# Fitting a nanobody to an acidic, partly nonpolar helix

A surface that mixes charged and nonpolar groups poses a chemical problem: a binder must cover the nonpolar parts without stranding the charges away from water. Such a surface occurs on the target here, a putative pterin-4-alpha-carbinolamine dehydratase from Nonomuraea. Every structure and binding effect described was computed, and none was measured.

Target: MWTQHDNEIRRTVEAPDFLTAIRIVDEIAVEAERLNHHPDIDIRWRKLHLVLTTHDAGGLTDLDYRLAEIIDGIAAKHGA

Starting nanobody: QVQLVESGGGPVEAGGSLRLSCAASGRTSGLFAMAWFRQAPGKEREFLSVLYWRLGLTSIADSVKGRFTMSRDPAKITVYLQMNGLKPEDTAVYYCAAKLEPSTGRNDYEEEYFDWGQGTQVTVSS

Predicted complex (target, then binder):
């Protein structure tokens, strides 16, 4: 579940195992490149700590929320 | 196109509360965000809040933070604006707006919303 802070939104995705966590990261990367908009990703074994913000806007934009939706769809597809 | 119908406006005494509703119908399967704006007589339309439909996350304008909250009912495809501690300066026509696509700019730009309701009048008496 995404939590909203003043300038960013954050979520932890817990995959069933490490290989699945890496597959989720790879799918996120494809979508992030297509949008030219990228999350911070911190990989801790099978947990992914994700942060979205728009630096040149000084906070959150629609792109942050769009990528969050895409990430949620990717996570759900992989049982996370 | 998404059709939007606001309701719940009316007269209210200062310090009172109202809950506005906005029901969406039509082509709602692609709904990205719904927002509340208001326009007081002689003023420009003011952004109040946005709700990102699939995430359920909201953002509230600083001018009304702490007094107004936005929520949704997914089953009714409806958003609400709970307004507490109402002041005479909250008197305005309140508009619901929707967009099916993210914008590249700020989430409070009214020109990025293409579907609008007719508005509901809120009148706060002293």
């Amino acid at each position: 579940m995404w939590t909203q802070h003043d300038n960013e939104i954050r979520r932890t995705v817990e995959a069933p195992d490490f290989l699945t966590a890496i597959r989720i990261v790879d799918e996120i990367a494809v979508e992030a490149e297509r949008l030219n908009h990228h999350p911070d990703i911190d990989i801790r074994w099978r947990k992914l700590h994700l942060v979205l913000t728009t630096h040149d806007a000084g906070g959150l934009t629609d792109l942050d929320y769009r990528l969050a939706e895409i990430i949620d769809g990717i996570a759900a597809k992989h049982g996370a | 196109q998404v059709q939007l119908v606001e309701s719940g406006g009316g007269p209210v005494e200062a310090g009172g509360s109202l809950r506005l509703s906005c029901a969406a119908s039509g082509r709602t399967s692609g709904l990205f965000a719904m927002a509340w704006f208001r326009q007081a007589p002689g003023k420009e339309r003011e952004f109040l809040s946005v709700l990102y439909w699939r995430l359920g996350l909201t953002s509230i304008a600083d001018s009304v933070k702490g007094r107004f909250t936005m929520s949704r009912d997914p089953a009714k495809i409806t958003v609400y604006l709970q307004m507490n501690g109402l002041k005479p300066e909250d008197t305005a026509v309140y508009y619901c707006a929707a967009k099916l696509e993210p914008s590249t700019g700020r989430n409070d730009y009214e020109e990025e919303y293409f579907d609008w309701g007719q508005g509901t009048q809120v009148t706060v008496s002293s």

Residues are numbered sequentially along each chain, without an antibody numbering scheme. The site centred on a target helix bearing Asp62, Tyr65, Arg66 and Glu69, beside the target's N-terminal residues. All mutations were in the nanobody's binding loops, CDR1 to CDR3. Each mutant was built on and compared with the template, the best design at that point.

## Mutant 1

Y52D + N107L greatly reduced predicted binding. In the binder's CDR2, Tyr52 had hydrogen-bonded to target Asp62 and rested against target Tyr65, while Asn107 in CDR3 only grazed Asp62. The mutant could not be placed reliably. An aspartate near Asp62 may have been repelled, although the leucine's effect could not be separated.

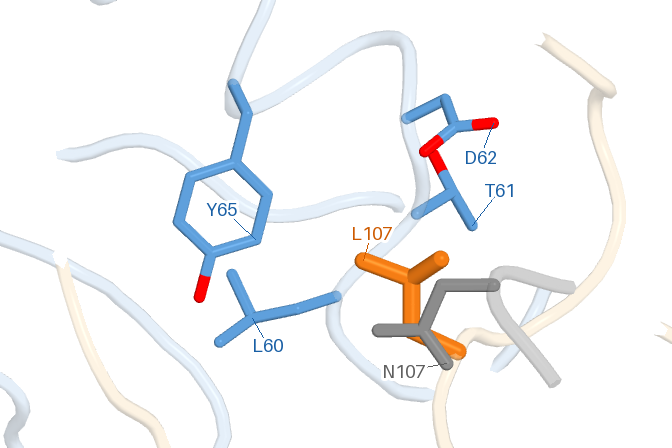
N107L near target Leu60, Thr61, Asp62 and Tyr65, with the old side chain gray, the new one orange and the target blue. Dashes in these pictures mark polar contacts in a single prediction; the description keeps to bonds found in a majority of the models.

## Mutant 2

F32E + S103Y was predicted to be severely damaging. The binder's Phe32, in CDR1, had lain across target Asp62, Tyr65, Arg66 and Glu69, and Ser103, in CDR3, had bonded to Asp62 through both backbone and side chain. No dependable complex emerged. Glutamate plausibly suited the acidic neighbours poorly, and tyrosine may have been too large.

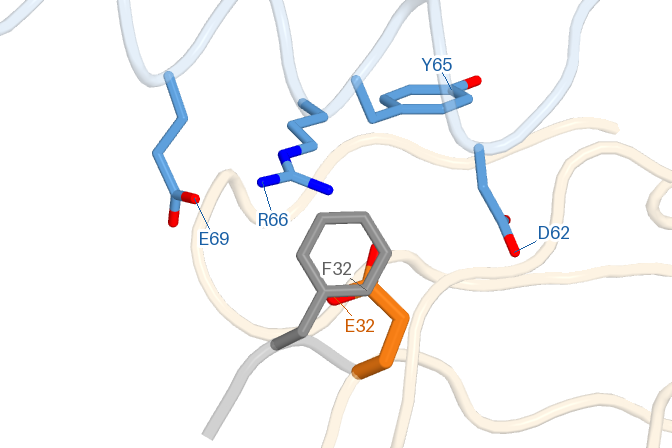
F32E beside target Asp62, Tyr65, Arg66 and Glu69.

## Mutant 3

With F32G + L57N, the modelled interface deteriorated sharply. Glycine removed the binder's ring from the helix, and polar asparagine replaced the CDR2 leucine that had touched target Trp2, Ile9 and Tyr65. The loss of nonpolar surface probably explained why no clear binding mode remained.

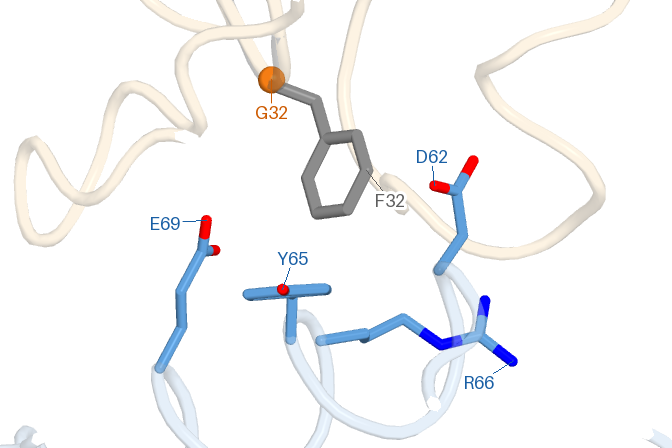
F32G, laid onto the template's pose, with target Asp62, Tyr65, Arg66 and Glu69.

## Mutant 4

Y52H + T58L underperformed badly in silico. The binder's His52 still met target Tyr65 but made no hydrogen bond to Asp62, and Leu58 lacked the backbone bond that Thr58 had made to target Gln4. Although binder Leu57 gained target Thr3, Phe32 lost Tyr65, Arg66 and Glu69, suggesting that the disturbance had spread to CDR1.

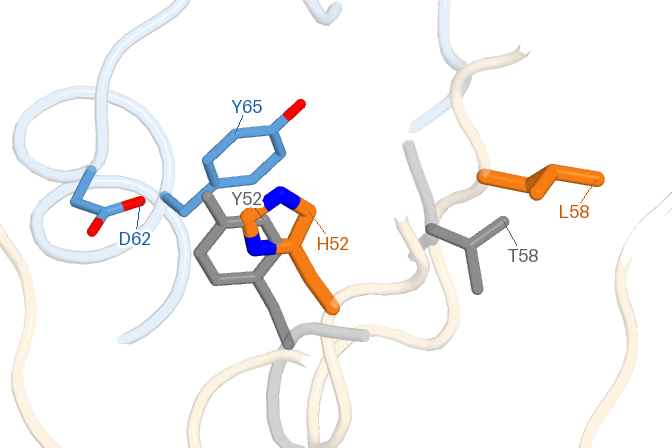
Y52H + T58L with target Asp62 and Tyr65.

## Mutant 5

Predicted binding fell steeply with F32R + L57W, and the mutant's position on the target was uncertain. Arginine might complement the target's acids, but it would not reproduce the flat, nonpolar face of binder Phe32. Tryptophan may also have crowded Leu57's place beside target Trp2 and Tyr65.

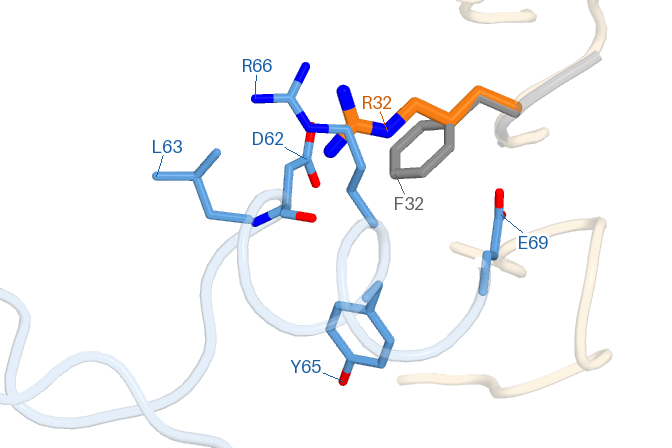
F32R, laid onto the template's pose, with target Asp62, Leu63, Tyr65, Arg66 and Glu69.

## Mutant 6

F32G + L57M also proved highly damaging in the model, leaving no trustworthy pose. Methionine preserved the nonpolar character of binder position 57, yet fared like asparagine. Suspicion therefore fell on the shared loss of Phe32's contact with the target helix, although F32G was never tested alone.

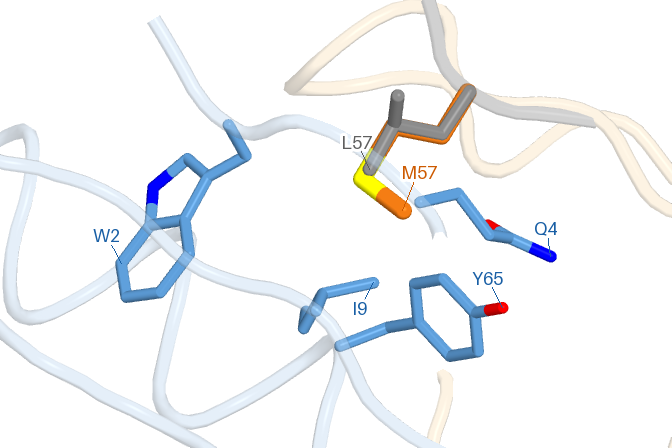
L57M, laid onto the template's pose, with target Trp2, Gln4, Ile9 and Tyr65.

## Mutant 7

The modelled interface deteriorated greatly under F32K + S103H, and no convincing complex formed. A flexible lysine was probably a poor substitute for the binder's ring on the helix, and histidine may not have fitted where the small serine had bonded to target Asp62.

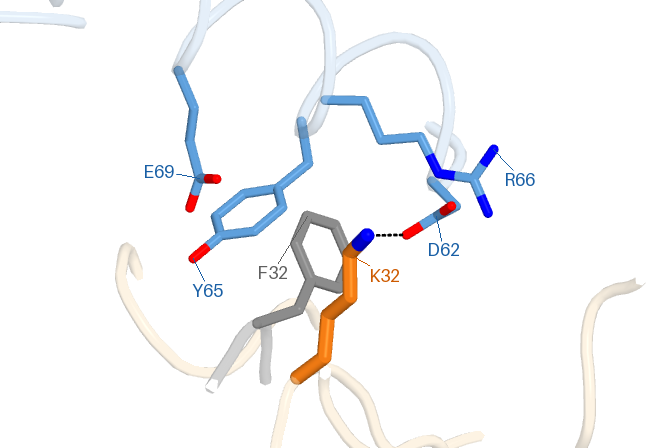
F32K beside target Asp62, Tyr65, Arg66 and Glu69.

## Mutant 8

R54T + T58Q reduced predicted binding. In the binder's CDR2, Thr54 still touched target Glu69 but could not form Arg54's salt bridge. Gln58 only brushed target Gln4, without the earlier backbone hydrogen bond. Two polar interactions vanished together, so neither could be blamed alone.

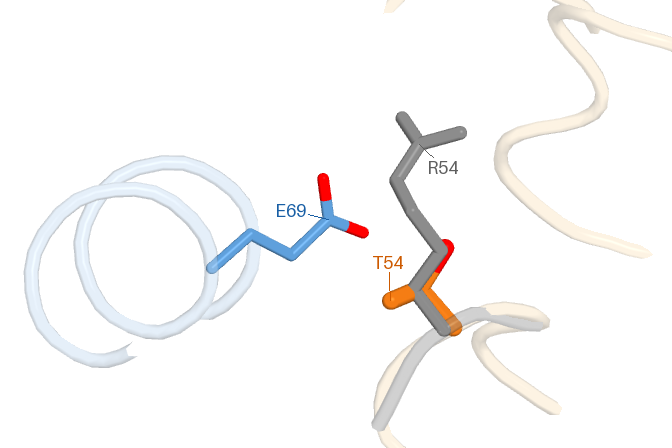
R54T beside target Glu69.

## Mutant 9

F32D + N107K was predicted to be strongly damaging, and the binder found no reliable placement. Aspartate replaced its ring with a short, charged group near target Asp62 and Glu69, a likely mismatch. Any attraction between binder Lys107 and Asp62 did not make up the loss.

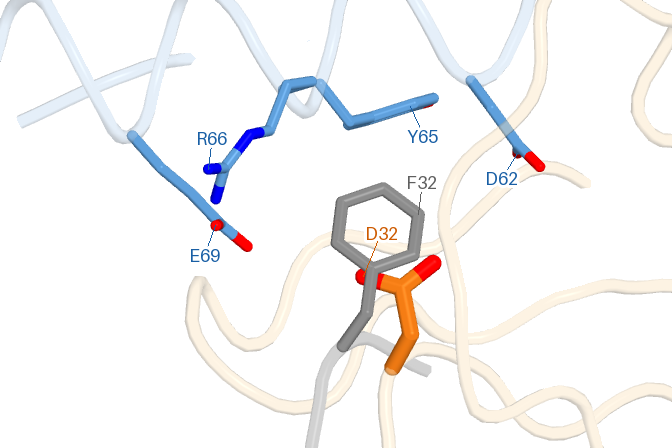
F32D beside target Asp62, Tyr65, Arg66 and Glu69.

## Mutant 10

R54K + Y109K improved predicted binding and became the template. The binder's Lys54 stayed against target Glu69 without a salt bridge, so that bridge was evidently dispensable. Position 109, in CDR3, had no lasting target contact before or after. The contacts did not explain the gain, though added positive charge may have suited the acidic site.

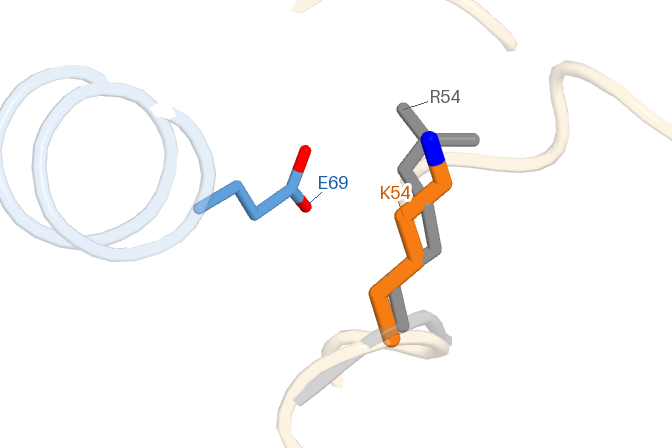
R54K beside target Glu69.

## Mutant 11

K54S + E110G left predicted binding essentially unchanged and was not retained. The binder's Ser54 touched and hydrogen-bonded to target Glu69, while position 110 stayed clear of the target. Binder Arg106 gained a salt bridge to target Asp56, and Leu57 lost target Ile9. A long, basic side chain thus seemed optional at position 54.

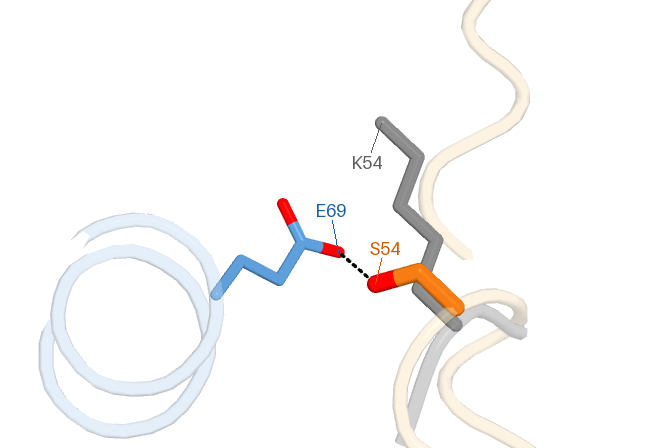
K54S beside target Glu69.

## Mutant 12

Y52F + P102Q underperformed the template in silico. The binder's Phe52 kept target Tyr65 but lacked the hydroxyl that had bonded to Asp62. In CDR3, Gln102 gave up proline's contacts with target Asp62 and Arg66. Binder Ser103 lost its backbone bond to Asp62 while Gly105 gained one, suggesting that the loop had shifted without the rigid proline.

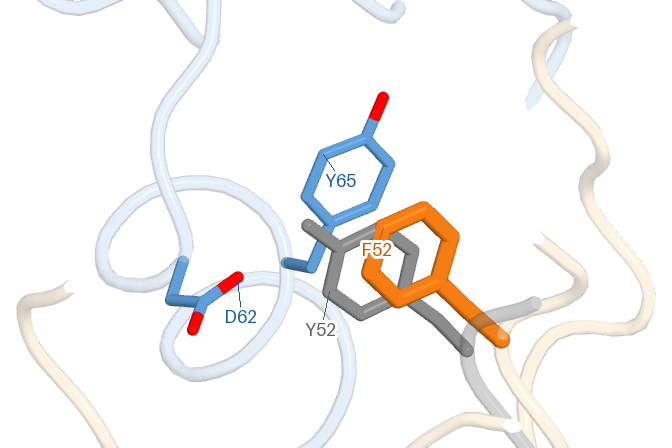
Y52F beside target Asp62 and Tyr65.

## Mutant 13

R106P + E112G was predicted to be advantageous and was carried forward. Neither CDR3 position held a persistent target contact before or after. Binder Tyr52 settled against target Asp62, while Ser103 lost its side-chain bond to it. The cause was unclear, although proline may have restrained the loop.

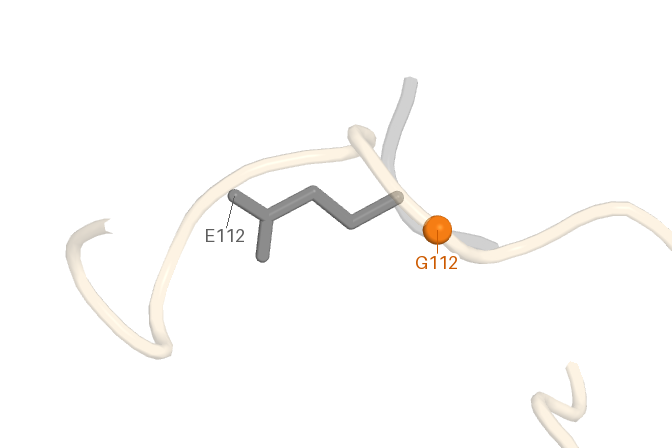
E112G, with no target residue close enough to be drawn.

## Mutant 14

K54R + L100F was tolerated in the model, with no real change, and the template stood. The binder's restored Arg54 touched target Glu69 without recovering its salt bridge. In CDR3, Phe100 lost Leu100's backbone bond to target Arg66, while Pro102 gained target Leu63, changes that may have offset each other.

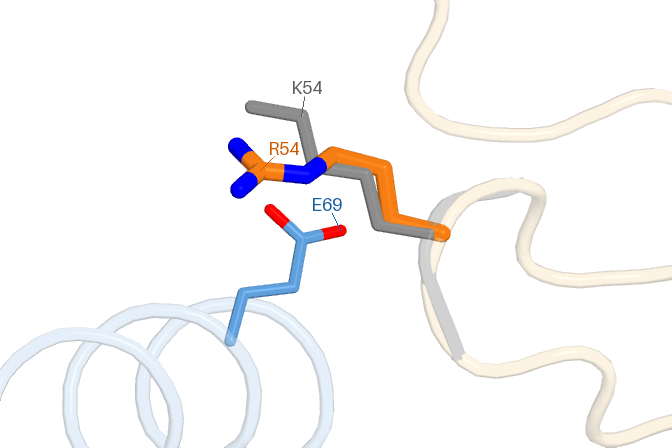
K54R beside target Glu69.

## Mutant 15

Y52F + L55K cut predicted binding drastically, and no credible pose remained. The binder's Leu55, in CDR2, had covered target Tyr65, Ala68 and Glu69, and lysine probably suited this partly nonpolar patch poorly. Phe52 could not keep tyrosine's bond to target Asp62, but that mutation had been compatible with a defined complex in mutant 12.

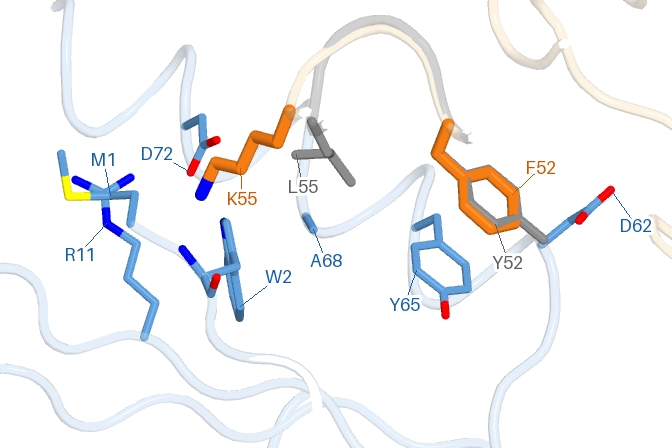
Y52F + L55K, laid onto the template's pose, with target Trp2, Asp62, Tyr65, Ala68 and Asp72 among the residues drawn.

## Mutant 16

For L55W + S103H, the modelled interface deteriorated severely and the complex became ill-defined. Both mutations enlarged binder residues lying close against the helix, Leu55 by target Ala68 and Ser103 by target Asp62. Crowding at either was a reasonable inference.

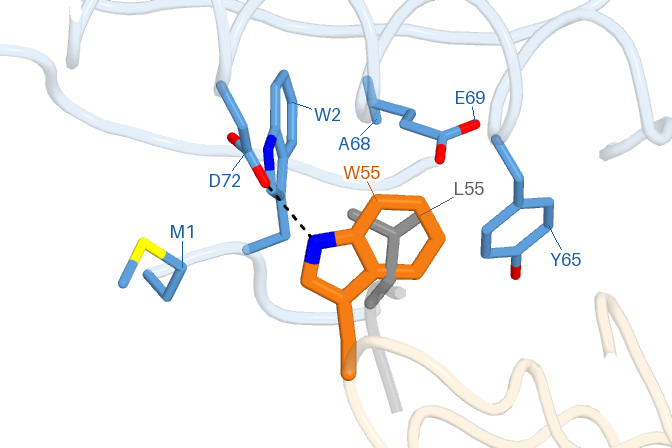
L55W near target Met1, Trp2, Tyr65, Ala68, Glu69 and Asp72.

## Mutant 17

Y52M + S103T outperformed the template in silico and replaced it. The binder's Met52 kept target Tyr65 while giving up Asp62, so neither a ring nor a hydroxyl was required there. Thr103 retained the backbone bond to Asp62 and restored a side-chain bond. Binder Leu57, Ser59 and Thr104 also gained contacts with target Trp2, Gln4 and Leu63, respectively. The fit appeared better overall, but the credit could not be divided.

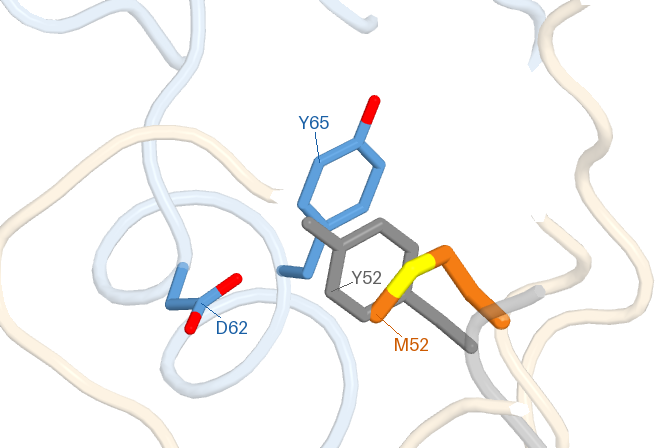
Y52M beside target Asp62 and Tyr65.

## Mutant 18

Predicted binding was reduced by P106Q + N107R. The binder's Arg107 leaned on and hydrogen-bonded to target Tyr65, which asparagine had only skimmed, and Thr58 regained its backbone bond to target Gln4. However, Gln106 lost proline's light contact with target residues 60 to 62, binder Thr104 left Leu63, and Gly105 lost its backbone bond to Asp62. A displaced CDR3 probably outweighed the new bonds.

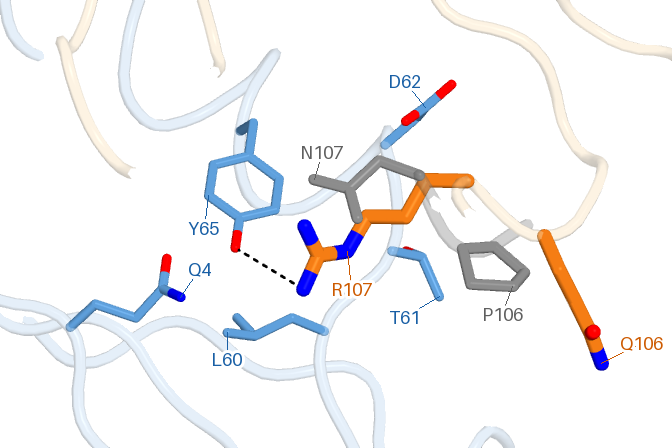
P106Q + N107R near target Gln4, Leu60, Thr61, Asp62 and Tyr65.

## Mutant 19

K54H + P102G was predicted to be very damaging. The binder's His54 still touched target Glu69, but Gly102 lost proline's contacts with target Asp62 and Arg66. Binder Thr103 lost both bonds to Asp62, and Ser59 its bond to target Gln4. As in mutant 12, removing Pro102 may have unsettled the neighbouring residue.

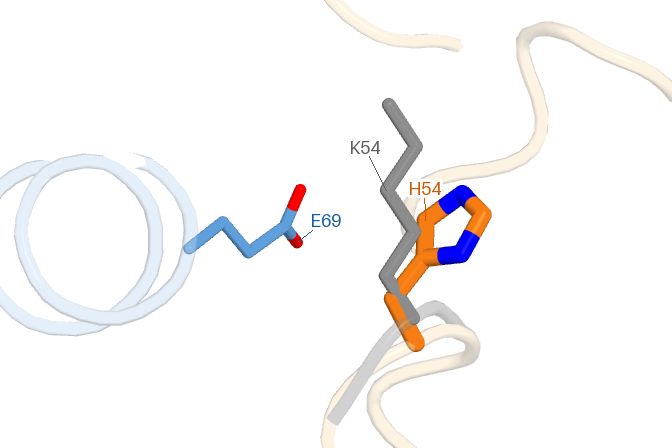
K54H beside target Glu69.

## The resulting design

Mutant 17 was the best design, carrying Y52M + R54K + S103T + R106P + Y109K + E112G. It far outperformed the starting nanobody in silico, and its interface was modelled with confidence.

Final nanobody: QVQLVESGGGPVEAGGSLRLSCAASGRTSGLFAMAWFRQAPGKEREFLSVLMWKLGLTSIADSVKGRFTMSRDPAKITVYLQMNGLKPEDTAVYYCAAKLEPTTGPNDKEEGYFDWGQGTQVTVSS

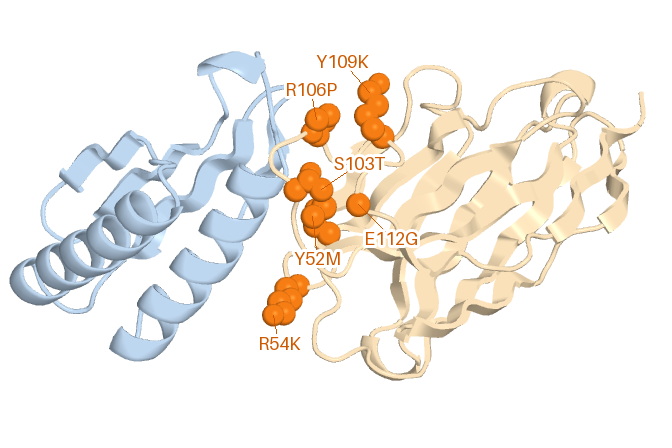
The final complex, with the target pale blue, the binder pale orange and the side chains that differ from the start as orange spheres.

## What the target wants from a binder

The predictions favored nonpolar cover around target Tyr65, supplied by binder Phe32, Met52, Leu55 and Leu57. Every mutant that replaced Phe32, Leu55 or Leu57 fared far worse, though always with a second mutation present. At the edges, binder Ser59 bonded to target Gln4, and position 54 accepted lysine, arginine or serine beside target Glu69.

At target Asp62, the predictions favored polar partners: a salt bridge from binder Lys99, hydrogen bonds from a small hydroxyl-bearing residue at 103, and a backbone bond from Gly105. Prolines at binder positions 102 and 106 probably held this loop in shape.

The changes to avoid, judging from these paired mutations, were charge or glycine at binder position 32, aspartate or histidine at 52, lysine or tryptophan at 55, large rings at 103, and loss of either proline.